# Editing a minibinder against a cofilin-like protein

The starting design is a 72-residue helical minibinder that rests its second and third helices against a cofilin-like protein from Branchiostoma. All structures and binding effects described here are computed rather than measured.

Target sequence: MASGIKVTDEVVTAYDEVKQKHKFKYVTFKVSNCDTKIIVEDKVKESTWEEFQASFPKDGARWSVYDFDYKNKEGQDRNKLILVKWCPDTIKIKAKMMHSSSSHALKKTCPGVVIQASDRDELNFDEVRDKILQTSQ

Starting design: QSIEEFLEELLEKYEDEIGEYEDDIREIYELFLEEARQYNMNASRKDIRKNEQDARDFMRDFTEDMLRILRQ

Predicted structure:
Amino acid sequence: MASGIKVTDEVVTAYDEVKQKHKFKYVTFKVSNCDTKIIVEDKVKESTWEEFQASFPKDGARWSVYDFDYKNKEGQDRNKLILVKWCPDTIKIKAKMMHSSSSHALKKTCPGVVIQASDRDELNFDEVRDKILQTSQ
Amino acid sequence: QSIEEFLEELLEKYEDEIGEYEDDIREIYELFLEEARQYNMNASRKDIRKNEQDARDFMRDFTEDMLRILRQ
């Protein structure tokens, strides 16, 4: 997988802890301080969507894999993994480009429904659910 | 059209929007292309086709994001 920045084994493990083991409600990744690799920043066992939404910093880019529960149009309980690409508009252009180019490798390593957000309003629960419904049941 | 030809056409087409970031953008694409070449050195025909599709996906995704970023 070509990406220019390395997805660490720690990230792969954290993804499985959400997807396969259901050990965490979500995990969050960031680019390392040396801009050389994607590392795990946090693993959160229990969270509301609103706590998750509030966890994203205004001054840095992140990715998160979240175990998303919702009701479909028929009112049935559904679950999807989402991959949130958090990239505030206010960070440096080079940081935005690095986040974007690195996301290609991360999407392959951590498959899920991709949701991109530059502010917390774009992570409104109903809007995210509606985007998932457009691509899923 | 080759991936390299696509890169040069992209850089020319959006030259004004890219501006001072051309070297950074070129570096990102070139790092991706070099890694793709390394994968293809020992790859089967099936894997080469998969790697070509991955390259097109990368080029499409990053180009769309780059333009969105530069237009902010």

The binder's Tyr21, Ile25, Ile28, Phe62 and Ile69 gather around Met97, on a helical stretch of the target, while its Phe58 lies further along against target Ser101 and His104. Around this patch, binder Asp24, Asp54, Asp61 and Asp65 form salt bridges with target Lys94, Lys108, Lys107 and Lys85, respectively. The binder's Phe32, Glu35 and Tyr39 meet the target's N-terminus.

Each mutant is made from the working design, meaning the best one so far, and compared with it. Edits always refer to binder residues.

## 1. Glu35→Val

Problem: Does Glu35→Val make this binder stickier to the target?

Solution: No, it is predicted to be less sticky. Glu35, in helix 2, touches target Ala2 and hydrogen-bonds to the backbone of target Ser3 and Gly4. Valine's side chain cannot make those bonds, which may be why the mutant cannot be placed reliably on the target.

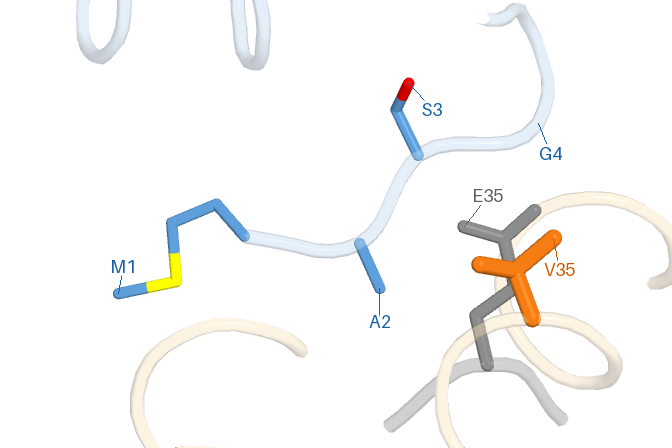
Glu35→Val beside target Met1, Ala2, Ser3 and Gly4, with the old side chain gray, the new one orange and target residues blue. Dashes in these pictures mark polar contacts in a single prediction; only those that persist from model to model count as bonds in the text.

## 2. Asn51→Tyr

Problem: Suppose Asn51→Tyr is introduced. What happens to binding?

Solution: It is predicted to improve. Neither asparagine nor tyrosine at this helix 3 position makes lasting contact with the target, so the contacts do not explain the gain. Tyr51 enters the working design.

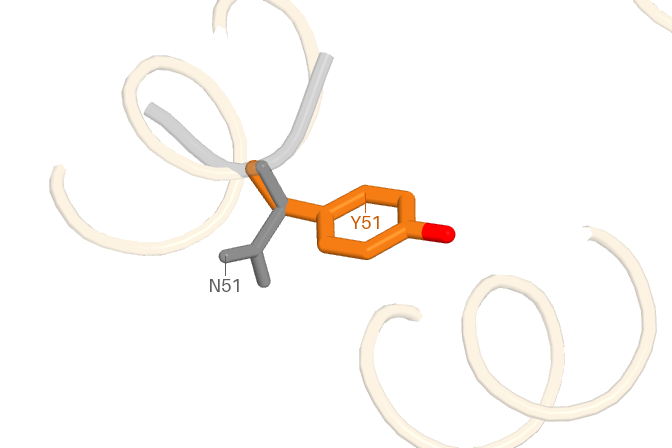
Asn51→Tyr, with no target residue near enough to be drawn.

## 3. Leu7→Gly + Tyr21→His

Problem: Is Leu7→Gly + Tyr21→His neutral as far as binding goes?

Solution: No, it is modelled as beneficial. Position 7, in helix 1, has no stable target contact before or after, and His21, in helix 2, lies against target Ile93 and Met97 as tyrosine does. Elsewhere, binder Asp24 and Met66 replace Ile25 and Ile69 against target Met97, and binder Phe32 reaches target His104. This repacking may help, but neither edit can be credited alone. Both are carried forward.

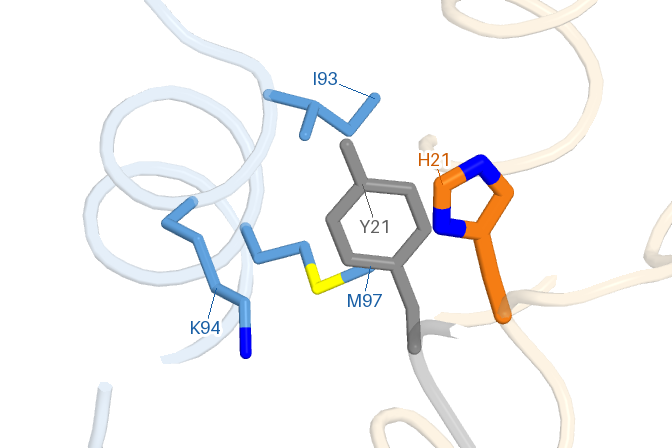
Tyr21→His with target Ile93, Lys94 and Met97.

## 4. Phe58→Asp

Problem: Suppose Phe58→Asp is present. Does this become a poorer binder?

Solution: Yes, a poorer one is predicted. Phe58, in helix 3, covers target Ser101 and His104. Aspartate keeps the His104 contact and adds a salt bridge to target Lys108, but loses Ser101, while binder Ile28 slides from target Met97 to Ser101. The new charge pair apparently cannot make up for the ring's packing.

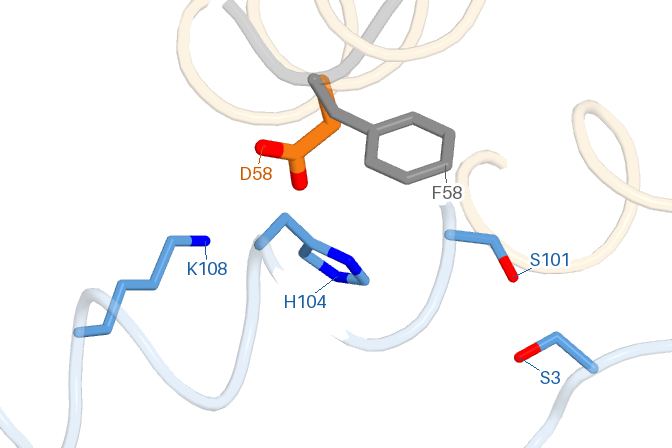
Phe58→Asp with target Ser3, Ser101, His104 and Lys108.

## 5. Ile28→Leu + Arg68→Leu

Problem: After Ile28→Leu + Arg68→Leu, how well does this binder bind?

Solution: Far less well, by prediction, and with no dependable position on the target. In the working design, Ile28 in helix 2 touches target Met97 and hydrogen-bonds through its backbone to target Ser3, while Arg68 in helix 3 leans on target Gln116. Altered branching at 28 or loss of the long polar side chain at 68 could be responsible.

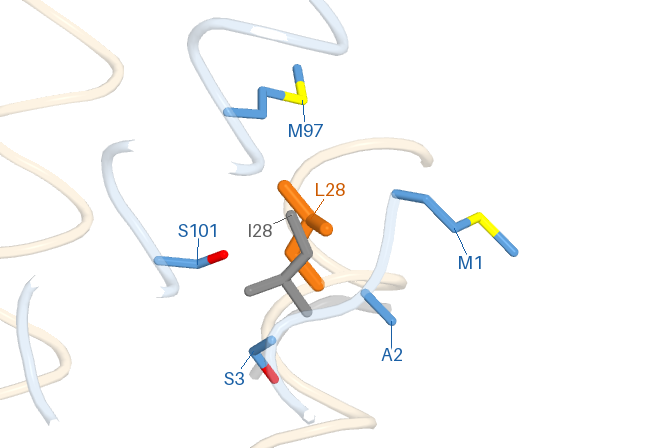
Ile28→Leu, with the mutant laid onto the earlier design's pose, near target Ser3, Met97 and Ser101.

## 6. Phe62→Tyr

Problem: Does Phe62→Tyr make this binder stickier?

Solution: No, it is computed to be much less sticky. Phe62, in helix 3, nestles against target Met97, Ser100 and Ser101. Tyrosine keeps the serines but loses Met97, as do binder His21 and Ile28. The added hydroxyl may be too bulky or too polar for this spot, unsettling the surrounding cluster.

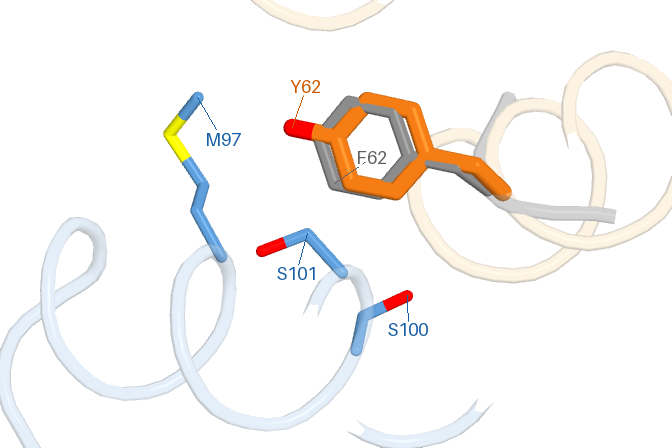
Phe62→Tyr with target Met97, Ser100 and Ser101.

## 7. Phe62→Ser

Problem: Suppose Phe62→Ser is introduced. What happens to binding?

Solution: It is expected to weaken. Of phenylalanine's partners, the small serine retains only target Ser101. The binder shifts, its His21 and Asp24 leaving target Met97 as its Ile25 moves in. As with tyrosine, the likely cost is lost nonpolar packing between position 62 and that methionine.

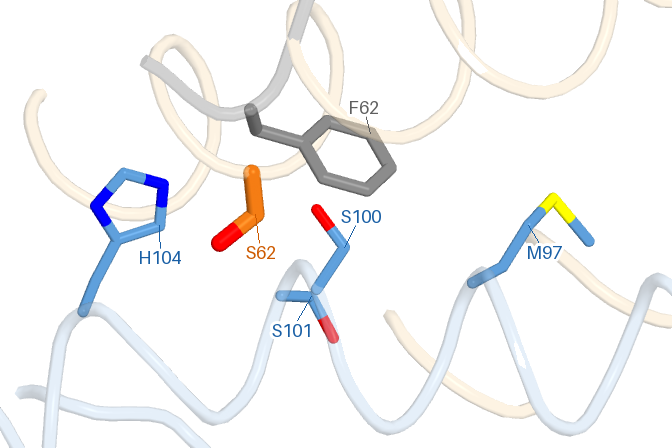
Phe62→Ser with target Met97, Ser100, Ser101 and His104.

## 8. His21→Phe + Phe32→Lys + Asp57→Glu

Problem: Is His21→Phe + Phe32→Lys + Asp57→Glu a neutral change for binding?

Solution: No, it is predicted to be beneficial. Phe21 keeps histidine's contact with target Ile93 but not with Met97. In helix 2, Phe32 touches target His104 and makes a backbone hydrogen bond to target Ser3, whereas Lys32 only grazes them. Position 57, in helix 3, brushes target His104 either way. These contacts offer no clear reason for the gain, and the edits' effects cannot be separated. All three join the working design.

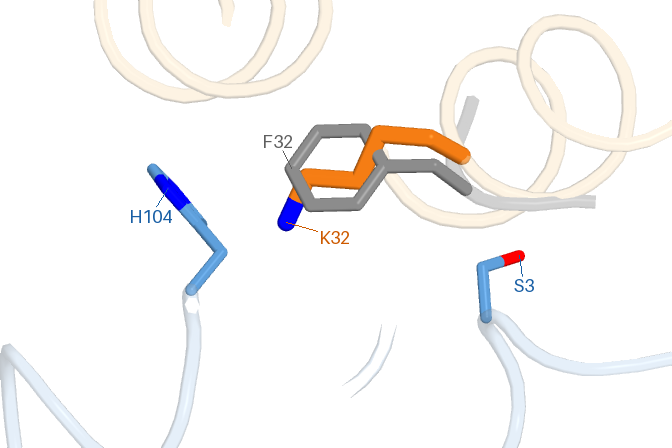
Phe32→Lys with target Ser3 and His104.

## 9. Arg68→Thr

Problem: With Arg68→Thr present, does this become a poorer binder?

Solution: Yes, it is modelled as poorer. Arg68 lies against target Gln116 and hydrogen-bonds to it, despite the nearby positive charge of target Lys85. Threonine holds no lasting contact. Arginine's reach seems to be worth more than any repulsion it brings.

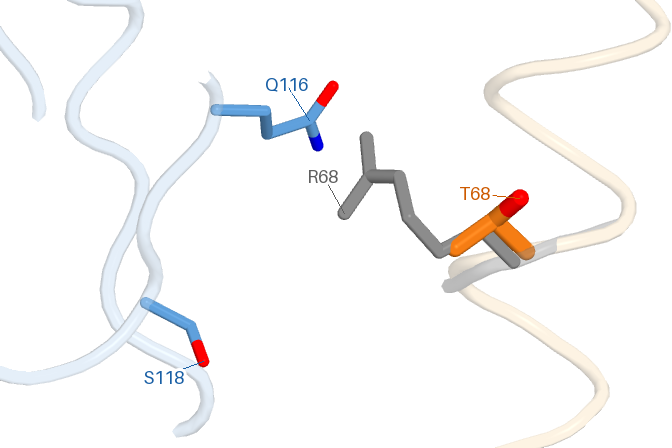
Arg68→Thr with target Gln116 and Ser118.

## 10. Ile28→Ser + Met66→Trp + Arg68→Tyr

Problem: After Ile28→Ser + Met66→Trp + Arg68→Tyr, how well does this binder bind?

Solution: It is predicted to bind far less well. Ser28 gives up isoleucine's packing on target Met97 and merely skims target Ala2. In helix 3, Trp66 keeps the contact with target Met97 and adds Ile93 and Lys96. Tyr68 stays against target Gln116 but hydrogen-bonds to target Glu122 instead, and binder Gln72 loses its hydrogen bond to target Asp89. The lost packing at 28 is a plausible cause, though no edit is isolated.

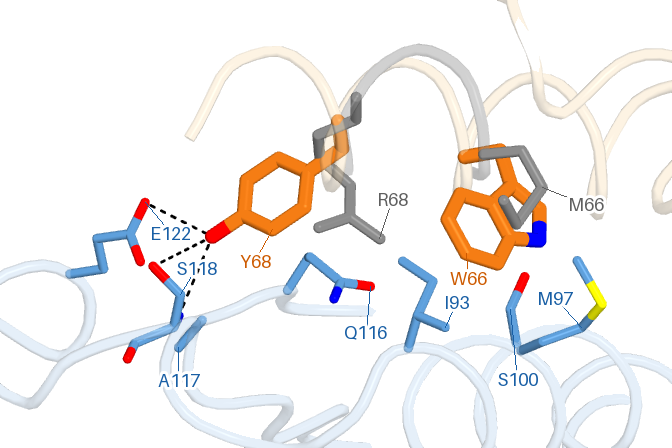
Arg68→Tyr and Met66→Trp with target Ile93, Met97, Gln116 and Glu122.

## 11. Arg68→Ser

Problem: Does Arg68→Ser make this binder stickier to the target?

Solution: No, it is expected to be less sticky. Serine loses arginine's hold on target Gln116. Binder Ile28, Glu57 and Leu70 gain packing against target Ser101, His104 and Ile93, respectively, without making up the difference. Like threonine, serine is probably too short to span the gap.

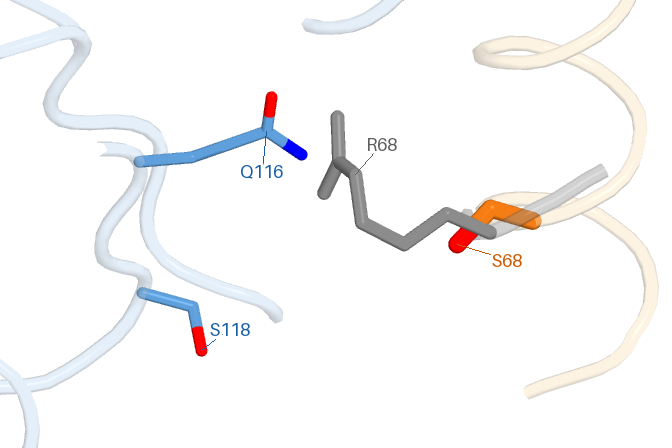
Arg68→Ser with target Gln116 and Ser118.

## 12. Phe58→Gln + Phe62→Trp + Asp65→Gly

Problem: Suppose Phe58→Gln + Phe62→Trp + Asp65→Gly is introduced. What happens to binding?

Solution: Predicted binding weakens sharply, and no trustworthy complex emerges. The working design's Phe58 and Phe62 together cover target Met97, Ser100, Ser101 and His104, while its Asp65 pairs with target Lys85 and hydrogen-bonds to Ser100. The mutant removes one ring, enlarges the other and puts a flexible glycine in helix 3. Any of these could contribute.

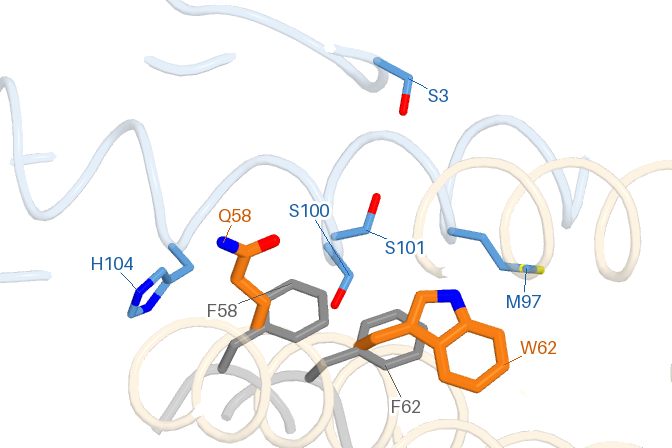
Phe62→Trp and Phe58→Gln with target Met97, Ser100, Ser101 and His104.

## 13. Glu57→Asp

Problem: Is Glu57→Asp neutral as far as binding goes?

Solution: Yes, it is computed to be about neutral. Either acid only brushes target His104, and binder Lys32 comes near the like-charged target Lys108 at no evident cost. This reversal suggests that mutant 8 owes its gain mostly to one or both of its other edits. The working design keeps Glu57.

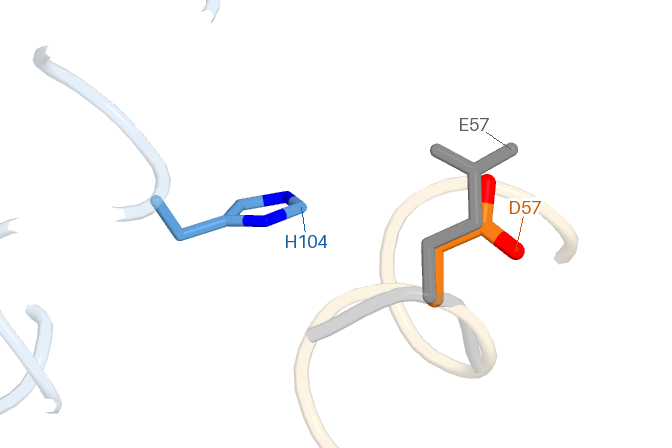
Glu57→Asp with target His104.

## 14. Asp24→Phe + Leu31→Asn + Arg68→Gln

Problem: Suppose Asp24→Phe + Leu31→Asn + Arg68→Gln is present. Does this become a poorer binder?

Solution: Yes, a far poorer one is predicted. In helix 2, Phe24 spreads over target Met97, Met98 and Ser101 but forfeits aspartate's salt bridge to target Lys94, while position 31 stays at the fringe of the target's N-terminus. Gln68 scarcely reaches target Gln116. The binder shifts, taking its Ile28 off target Met97 and its Asp54 off target His104. The lost polar contacts may normally help to align the helices.

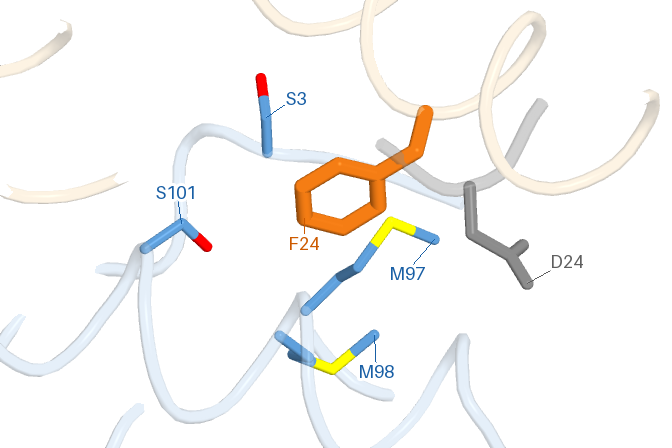
Asp24→Phe, with the old binder laid onto the new pose, near target Met97, Met98 and Ser101.

## 15. Ile28→Leu + Asp65→Ala + Arg68→Pro

Problem: After Ile28→Leu + Asp65→Ala + Arg68→Pro, how well does this binder bind?

Solution: It is modelled as binding much less well, and its placement is uncertain. Leucine reshapes a side chain that meets target Met97, alanine cannot make aspartate's bonds to target Lys85 and Ser100, and proline removes the arginine that reaches target Gln116. Proline may also distort helix 3, but each edit's share is unknown.

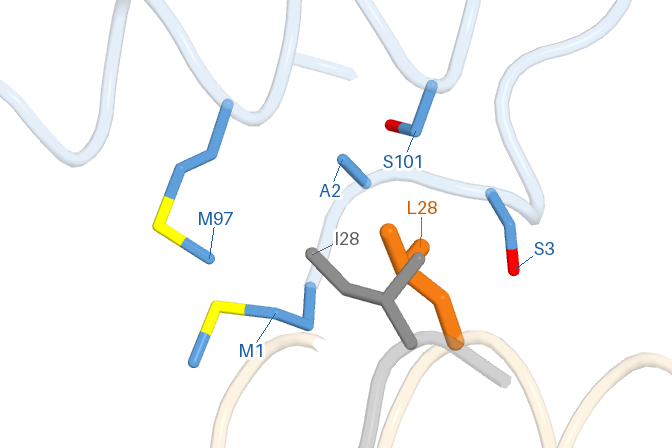
Ile28→Leu, with the mutant overlaid on the earlier design's pose, near target Ala2, Ser3, Met97 and Ser101.

## 16. Phe58→Thr

Problem: Does Phe58→Thr make this binder stickier?

Solution: No, it is predicted to be far less sticky. Threonine touches and hydrogen-bonds to target His104 but loses the ring's contact with target Ser101. Binder Ile28 moves from target Met97 to Ser101, and binder Arg68 loses its hydrogen bond to target Gln116. Aspartate at 58 produces the same Ile28 move, suggesting that the ring both fills space and keeps its neighbours in place.

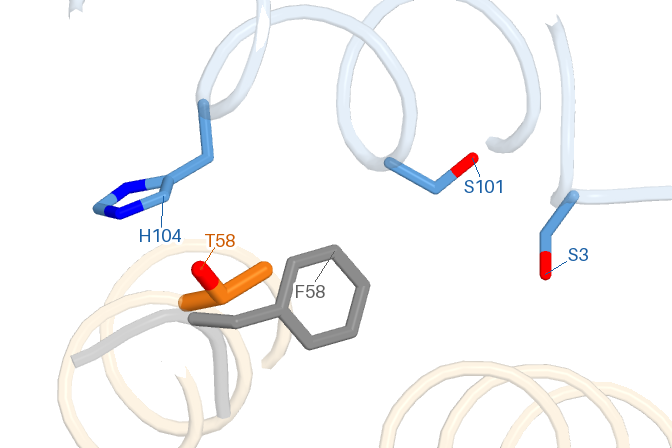
Phe58→Thr with target Ser3, Ser101 and His104.

## 17. Phe21→Leu + Asp24→Tyr + Asp65→Leu

Problem: Suppose Phe21→Leu + Asp24→Tyr + Asp65→Leu is introduced. What happens to binding?

Solution: It is expected to weaken greatly, and the mutant has no convincing fit on the target. The edits replace the ring against target Ile93 and the acids paired with target Lys94 and Lys85. Losing negative charge opposite this lysine-rich surface is a reasonable explanation, although the change at 21 may matter too.

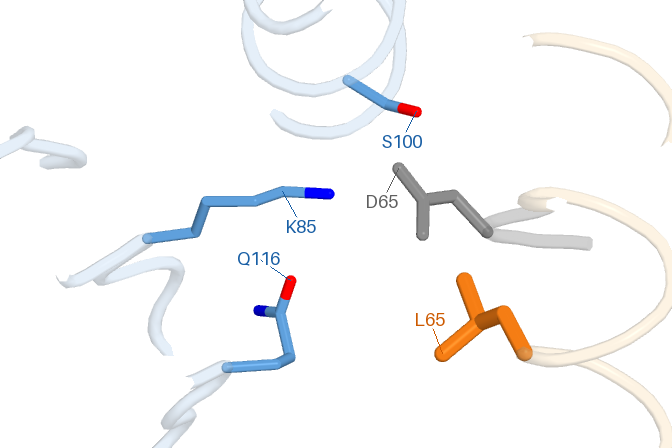
Asp65→Leu, with the mutant laid onto the earlier design's pose, near target Lys85, Ser100 and Gln116.

## 18. Leu31→Met + Glu57→Leu + Phe62→His

Problem: Is Leu31→Met + Glu57→Leu + Phe62→His a neutral change for binding?

Solution: No, it is computed to be highly detrimental, leaving no reliable bound arrangement. Leu31 only grazes target Ala2 and Ser3, as Glu57 does target His104, whereas Phe62 sits against target Met97, Ser100 and Ser101. Given the single edits at 62, the smaller, more polar histidine is the likeliest cause, though it is not tested alone.

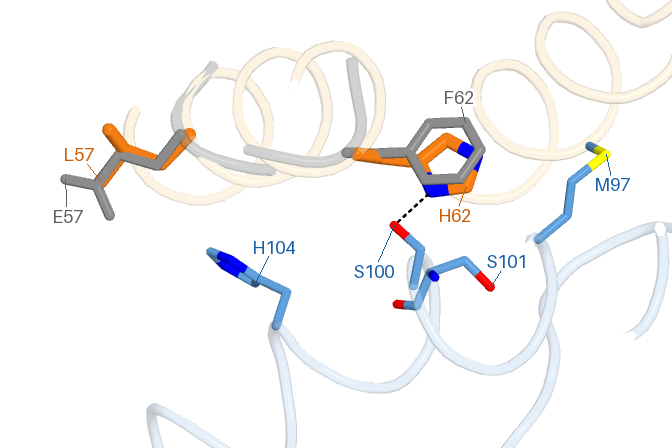
Phe62→His and Glu57→Leu with target Met97, Ser100, Ser101 and His104.

## The best design and what the target wants

The best design overall is mutant 8, with a confidently modelled interface and far better predicted binding than the start. It carries Leu7→Gly + Tyr21→Phe + Phe32→Lys + Asn51→Tyr + Asp57→Glu.

Final design: QSIEEFGEELLEKYEDEIGEFEDDIREIYELKLEEARQYNMNASRKDIRKYEQDAREFMRDFTEDMLRILRQ

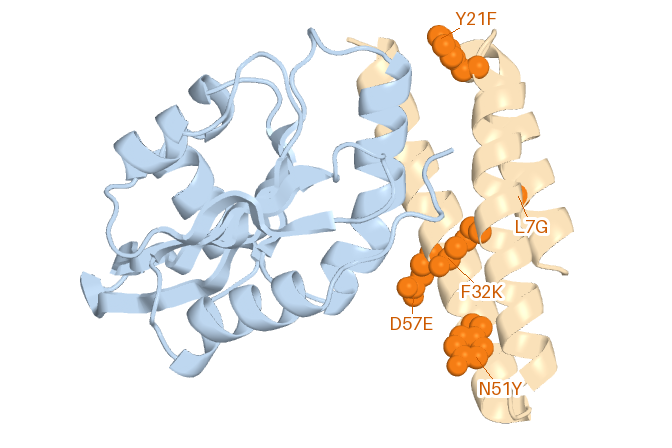
The whole final complex, with the target pale blue, the binder pale orange and side chains that differ from the start as orange spheres.

The retained edits lie mostly at the edge of the interface or outside it, and their contacts explain little of the gain. The losses say more about what this target needs.

The predictions favor a nonpolar centre, with binder Ile28, Phe62 and Met66 around target Met97, flanked by binder Phe58 on target Ser101 and His104 and binder Phe21 on target Ile93. Single edits support phenylalanine at both 58 and 62. The case for isoleucine at 28 rests on combined edits.

Around that centre, they favor a long, hydrogen-bonding arginine at binder position 68 to reach target Gln116. They also appear to favor acids at 24 and 65, facing target Lys94 and Lys85, though these are changed only alongside other edits. Binder Asp54, Ile69 and Gln72 extend the interface to target Lys108, Lys96 and Asp89, respectively, but remain untested. Position 57 accepts either acid.

The predictions argue against small polar residues at 58 or 62, even an added hydroxyl on the ring at 62, short side chains at 68, and valine in place of binder Glu35. In these mutants, a new salt bridge or hydrogen bond does not compensate for disturbed packing around target Met97.